Mutating a nanobody against a Serinicoccus marinus DUF6416 protein

The target is a DUF6416 domain-containing protein from Serinicoccus marinus, and the sequence used here may be just one domain of it.

Target sequence: MNSQNVTVLVPSDRIAAFYAAFARWLEDGSEMAQEASSVSTSVWTDGDETLAAEVWSKFTVAARKVFDVMIDNPGKHYGSERLAELAGLETMYMLAGMVSWPKKHCERAGKEPLFRTHSLSTGGSNYWMEETTARVFREARDMA

The binder is a nanobody (VHH) of 112 residues, numbered sequentially along its chain and not by an antibody scheme.

Starting binder sequence: EVQLVESGGGLVQAGGSLRLSCVASGITLSEGENAWYRQPPGNERDWVATIYDDDSDYADSVKGRFTVSRDNAKNTLYLQMNSLEPEDTATYYCWDGDKNIWGQGTLVTVSS

Predicted structure:
């Protein structure tokens, strides 16, 4: 195997960070490069209740009302207009805004969104929450 | 008393820029989720942009043209609107997610 000595200057307060990044690079070869779009998330499963409670605590009141509908009716599909009506939103066009940050909170916790969507060919979207996810977030909501 | 007061609306030509402000009193914006919504004449209120912490999200129709920000010292939410189009004509509303409170709105008119 070819090897070469490489000398780089590292700020003294960054030496630990540099060695951590370099060790990951040696193991994988990708840690020294800017990650372009790699996002690793997992589905919500039983046992995630404490994590779900932390995530739930960051939701706004309006977002929680949207998710209460789905948590209380696991597996049921809702069109945008119906879901907005049941959640007390003025219009269905507000729905995307109300659920925008909840999705990001899930992603930051390493998780898929707590709800599913499917765009309709006639416009709008269907929304639902899978049974396991609803069970996990029901427990999380009760912890609050 | 908790209030959100928008300002900075007005008449602007297509391609122009405008900055909206929303001053909060009785709450601290820097600790919550805040957003801009808009209601075009004769239409329903629609989402524009949301800020939480130092990160933001945008409706597809405004991505790359609009920027939401907060000034913690002034307890003020901003919306910088660039490359304005006639379709951006609307009353713009400030929203605080913690209290679920709306401002009274400021009208933006974009002429062709």
């Amino acid at each position: 195997m070819n090897s070469q000595n490489v000398t780089v200057l590292v700020p003294s307060d960054r030496i630990a960070a540099f060695y951590a990044a370099f060790a990951r690079w040696l193991e994988d070869g990708s840690e020294m490069a800017q990650e372009a779009s790699s996002v690793s998330t997992s589905v919500w499963t039983d046992g995630d209740e404490t994590l779900a409670a932390e995530v739930w605590s960051k939701f706004t009141v309006a977002a929680r009302k949207v998710f209460d509908v789905m948590i209380d009716n696991p597996g049921k599909h809702y069109g945008s207009e119906r879901l907005a009506e049941l959640a007390g939103l003025e219009t269905m066009y507000m729905l995307a805004g109300m659920v925008s940050w909840p999705k990001k909170h899930c992603e930051r916790a390493g998780k898929e969104p707590l709800f599913r969507t499917h765009s309709l060919s006639t416009g709008g979207s269907n929304y639902w929450m899978e049974e396991t996810t609803a069970r996990v977030f029901r427990e999380a909501r009760d912890m609050a | 008393e908790v209030q959100l007061v928008e300002s900075g609306g007005g008449l602007v030509q297509a391609g122009g820029s405008l900055r909206l402000s929303c001053v909060a009193s009785g709450i601290t914006l820097s600790e919550g989720e805040n957003a801009w919504y808009r209601q075009p004449p004769g239409n329903e209120r629609d989402w524009v942009a949301t800020i939480y912490d130092d990160d933001s999200d945008y409706a597809d129709s405004v991505k790359g043209r609009f920027t939401v920000s907060r000034d913690n010292a002034k307890n003020t939410l901003y919306l910088q609107m660039n490359s304005l189009e006639p379709e951006d004509t609307a009353t713009y509303y400030c929203w605080d997610g913690d209290k679920n409170i709306w401002g009274q709105g400021t009208l933006v008119t974009v002429s062709s």

The site is mostly helical. It takes in target K58, V61 and A62 and much of the stretch from M92 to R108, along with the loop residues T60, E90 and T91. None of these binders has been made or tested, and all structures and binding effects are computed predictions. Each trial mutates the baseline, the best design so far, and is compared with it.

Trial 1 is G97R, in the binder's CDR3. Our calculations indicate that it strongly disfavors complex formation with the target. The glycine only grazes target T60 and V61, and with arginine in its place the binder cannot be docked with confidence, so there are no new contacts to read. A plausible inference is that glycine, which has no side chain, lets the loop lie where a long, charged residue cannot fit.

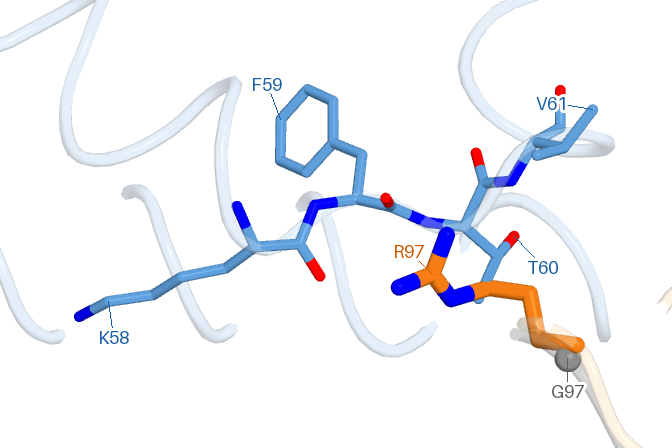
Binder G97R, laid onto the earlier design's pose near target K58, F59, T60 and V61, with the old side chain gray, the new one orange and target residues blue. The close-ups each come from a single predicted structure, whose polar contacts are dashed; the text goes by what most predictions agree on, which may be fewer bonds.

Trial 2 is W95M, also in CDR3. Placed in the baseline, it leaves predicted binding about where it was. The tryptophan rests against target T60 and M98, whereas the slimmer methionine only brushes M98. Meanwhile, a backbone-to-backbone hydrogen bond appears between binder G97 and target V61, which may offset the lost packing. The baseline keeps W95.

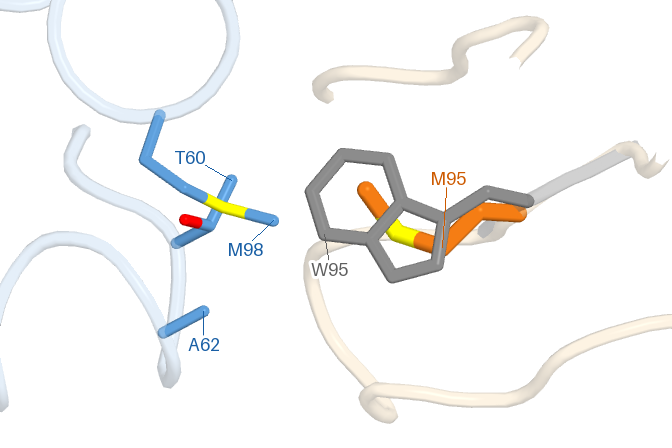
Binder W95M with target T60, A62 and M98.

Trial 3 is D98S, in CDR3, and the predicted direction for binding is essentially flat. The aspartate makes only glancing contact with target V61, and the serine has no persistent contact at all. Removing a negative charge this far out on the edge of the interface seems to matter little, and the mutation is not kept.

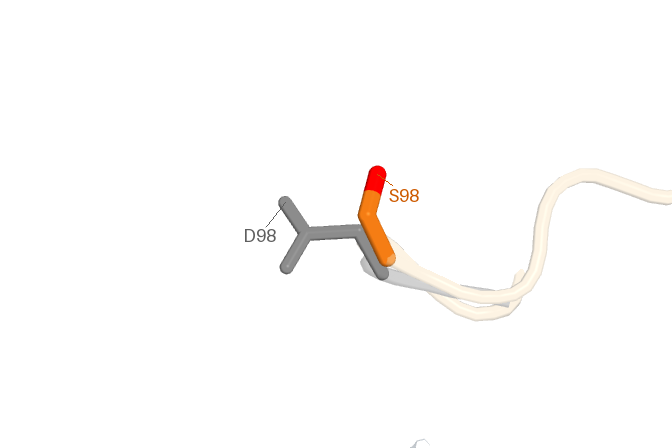
Binder D98S, with no target residue near enough to be drawn.

Trial 4 is Y52L, in CDR2. The calculations indicate that it disfavors complex formation. The tyrosine lies against both target W101 and H105, while leucine reaches only W101. Leucine is hydrophobic but shorter, and it probably cannot replace a flat ring that spans two aromatic neighbors.

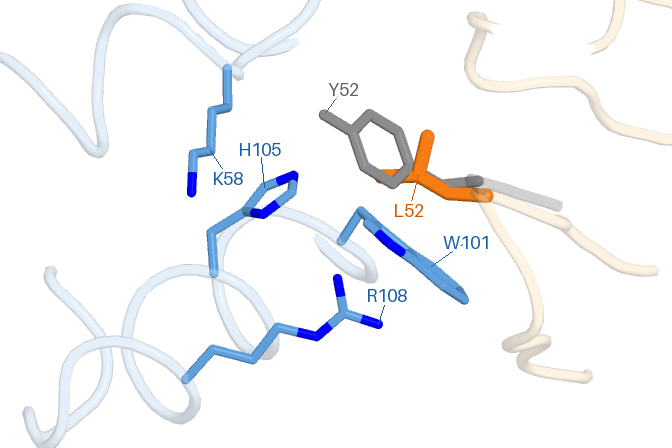
Binder Y52L with target K58, W101, H105 and R108.

Trial 5 is S56V, in CDR2. In the baseline, it shifts predicted binding favorably. The serine skims target W101 and K104, and the valine skims only W101, so direct contact does not explain the gain. Nearby, however, binder T50 picks up a hydrogen bond to target W101 that involves the backbone. Valine branches close to the main chain and restricts its shape, so it may help by settling CDR2 against that tryptophan. S56V becomes part of the baseline.

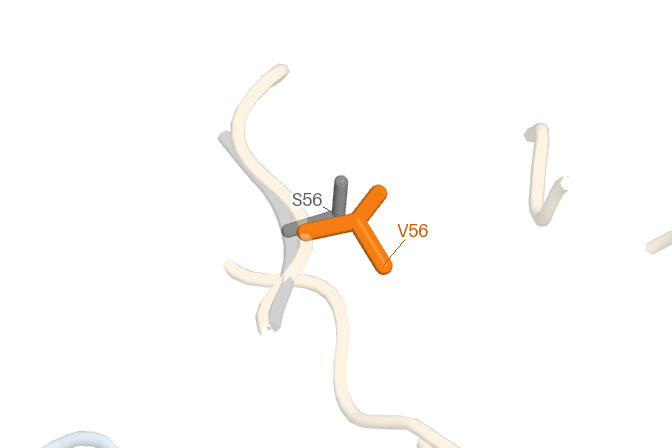
Binder S56V, with no target residue within drawing distance.

Trial 6 is Y52N, and the predicted direction for binding is downward. Like leucine, asparagine stays against target W101 but gives up the tyrosine's contact with H105. A polar and a nonpolar replacement now share the same loss, which points to the ring's size and reach more than to polarity.

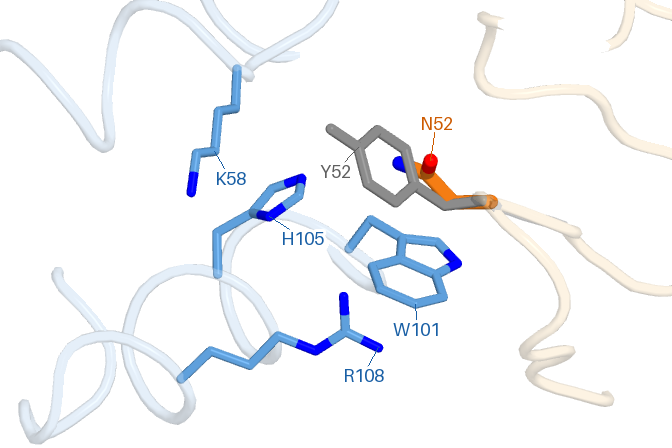
Binder Y52N with target K58, W101, H105 and R108.

Trial 7 is D57F, in CDR2. Our calculations indicate that it heavily disfavors complex formation. The aspartate hydrogen-bonds to target S100 and sits against K104. Phenylalanine loses the hydrogen bond and presses on S100, W101 and K104. Touching more of the target is no guarantee of a better fit, and the rigid ring may be too bulky for this spot.

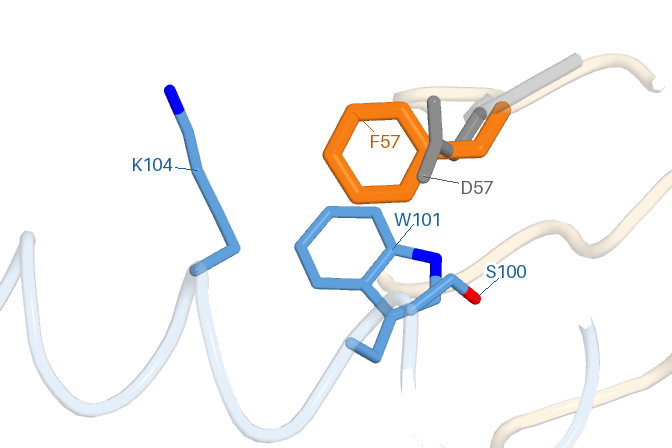
Binder D57F with target S100, W101 and K104.

Trial 8 is D98N. Introduced into the baseline, it leaves predicted binding much as it was. In the current baseline, binder D98 has no lasting contact with the target, and neither does asparagine. Exchanging an acid for a neutral amide of similar shape changes nothing evident at the interface, and D98 stays.

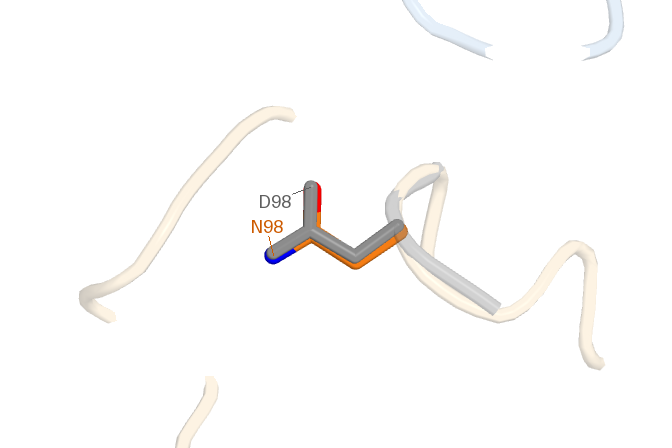
Binder D98N, with no target residue close enough to appear.

Trial 9 is G97H, and the predicted direction for binding is sharply downward. Where the binder's glycine lightly touches target T60 and V61, histidine leans on target G97 and M98, and binder W95 gains contact with target M94. The framework, though, loses part of its hold. Binder E44 no longer rests on target T91, R45 loses its backbone hydrogen bond to T91, and D46 comes away from target Y93. The added bulk seems to lever the binder out of position, which would also fit the arginine result.

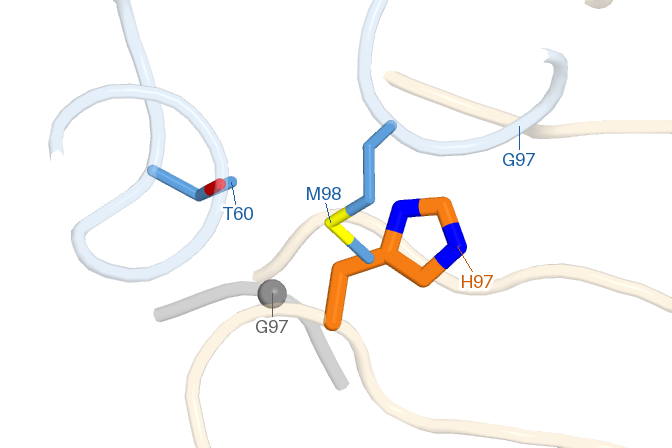
Binder G97H with target T60, G97 and M98.

Trial 10 is D98S again, now alongside V56. The calculations indicate that it is roughly neutral toward complex formation. Neither aspartate nor serine keeps up a contact with the target, so this position appears indifferent among the small polar residues tried. The baseline is unchanged.

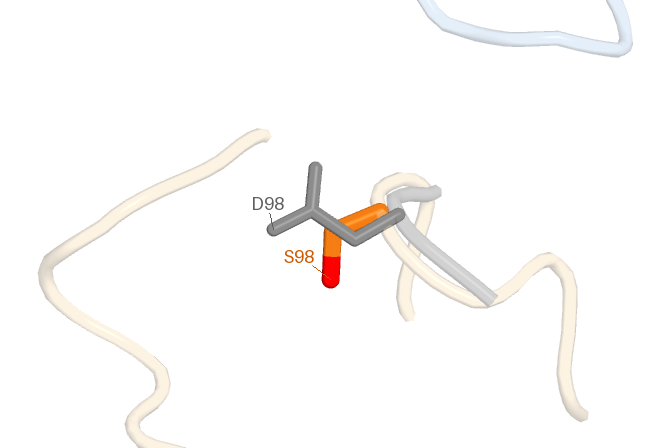
Binder D98S in the V56 background, with no target residue near enough to show.

Trial 11 is Y52T. Placed in the baseline, it shifts predicted binding very unfavorably. Threonine touches target W101 and adds a hydrogen bond to it, but the tyrosine's contact with H105 is gone. The new bond evidently does not make up for the ring. Threonine has the shortest reach of the replacements, which may be why it costs the most.

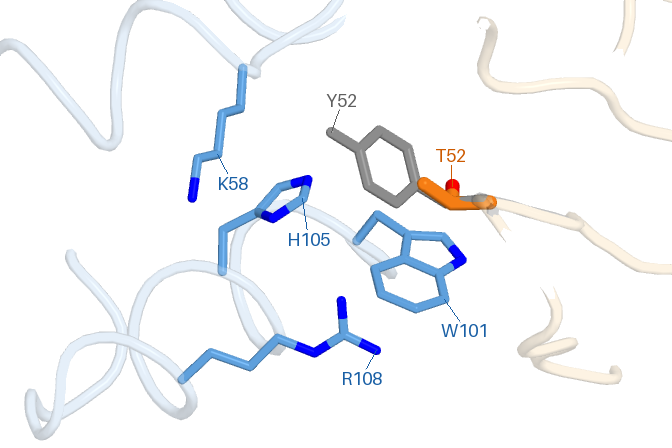
Binder Y52T with target K58, W101, H105 and R108.

Trial 12 is D57K, and the predicted direction for binding is steeply downward. Lysine lies along target S100 and W101, without the aspartate's hydrogen bond to S100 or its contact with K104. The backbone hydrogen bond from binder T50 to target W101 also disappears. A positive charge beside target K104 is likely to be repelled, and the long side chain may disturb the seating of CDR2.

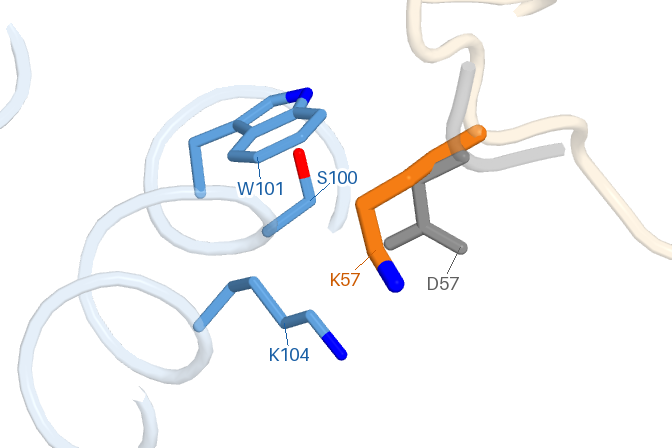
Binder D57K with target S100, W101 and K104.

Trial 13 is D57L. Our calculations indicate that it favors complex formation. Leucine also gives up the hydrogen bond to target S100 and the contact with K104, and it nestles against S100 and W101, while binder T50 keeps its bond. The aspartate's hydrogen bond is therefore dispensable, and its loss alone cannot explain the phenylalanine and lysine results. Leucine probably offers W101 a nonpolar surface without the bulk of a ring or a positive charge. D57L joins S56V in the baseline.

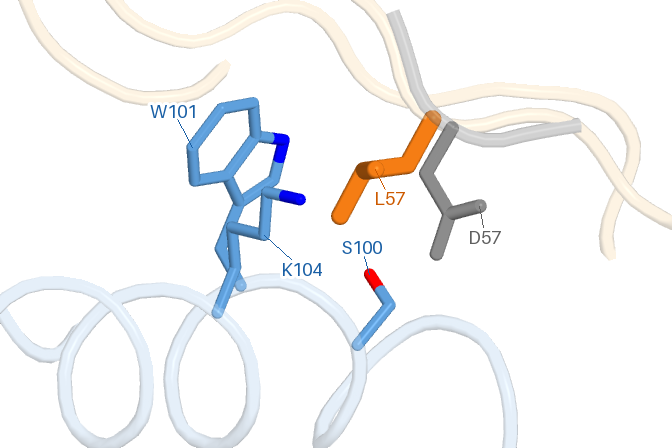
Binder D57L with target S100, W101 and K104.

Trial 14 is D55P, in CDR2. In the baseline, it shifts predicted binding unfavorably. The aspartate rests on target W101 and forms a salt bridge with R108, while proline does neither and meets K104 instead. Its neighbors step in, with binder D53 forming a salt bridge to R108 and D54 a backbone hydrogen bond to it. This apparently falls short, perhaps because contact with W101 is lost or because proline reshapes the turn.

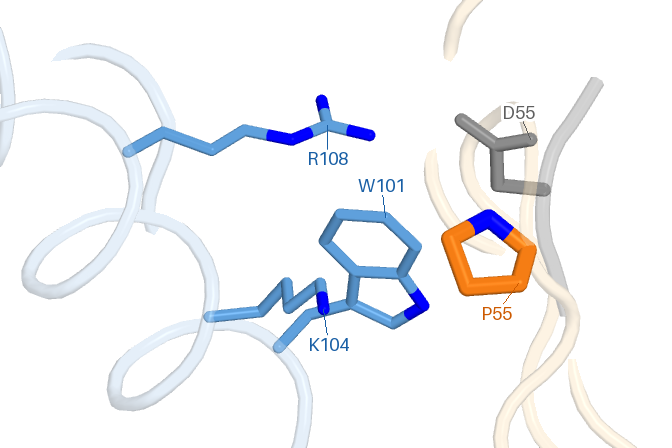
Binder D55P with target W101, K104 and R108.

Trial 15 is L57W, and the predicted direction for binding is strongly downward. Leucine fits against target S100 and W101, but tryptophan yields no reliable model of the complex. Taken with phenylalanine, this suggests that there is too little room here for a large aromatic side chain.

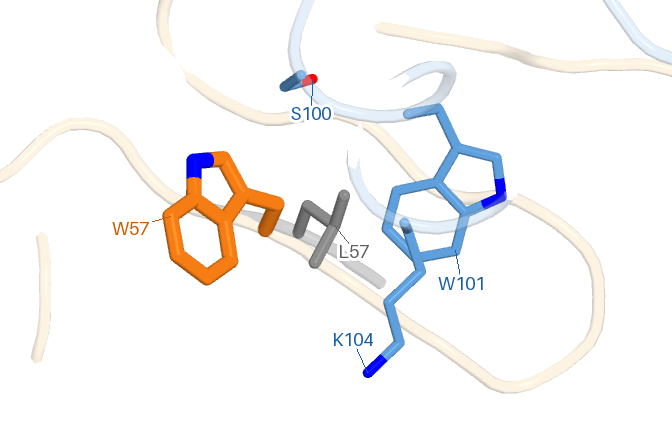
Binder L57W with target S100, W101 and K104.

The best design overall carries S56V and D57L. It is predicted to bind far better than the starting nanobody, and its interface is modelled with confidence.

Final binder sequence: EVQLVESGGGLVQAGGSLRLSCVASGITLSEGENAWYRQPPGNERDWVATIYDDDVLYADSVKGRFTVSRDNAKNTLYLQMNSLEPEDTATYYCWDGDKNIWGQGTLVTVSS

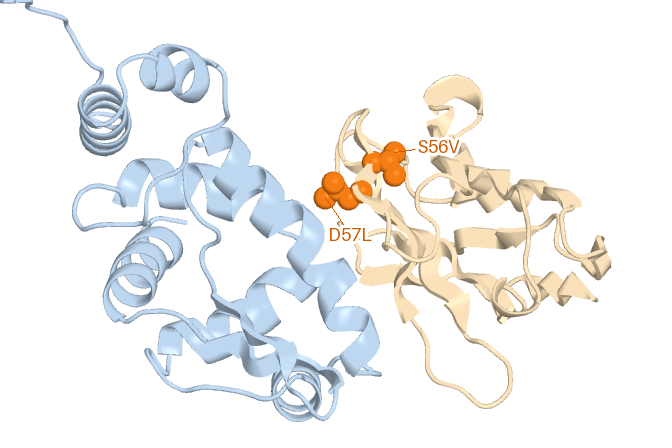
The whole final complex, with the target pale blue, the binder pale orange and the side chains that differ from the start as orange spheres.

The predictions favor a binder that gathers closely around target W101, here through E33 in CDR1 and T50, Y52, D55 and L57 in CDR2. They favor tyrosine at binder position 52, where the ring also reaches target H105, and aspartate over proline at 55, facing target R108. Valine is preferred to serine at 56, probably for its effect on the loop. Position 57 does best with a medium-sized aliphatic side chain against target S100 and W101.

The framework carries much of the remaining interface. Binder Y37 and W102 cover target M94 and M98, and W47 covers target A96, G97 and S100. Binder E44, R45 and D46 hold the stretch from target E90 to Y93, with R45 forming a salt bridge to E90. These positions are not mutated here, so the case for keeping their aromatic rings and that salt bridge rests on modelled contacts alone.

In CDR3, the predictions favor glycine at binder position 97, while tolerating methionine for tryptophan at 95 and serine or asparagine at 98. They weigh against bulky side chains at 97, shorter nonaromatic ones at 52, proline at 55, and lysine or large aromatic rings at 57.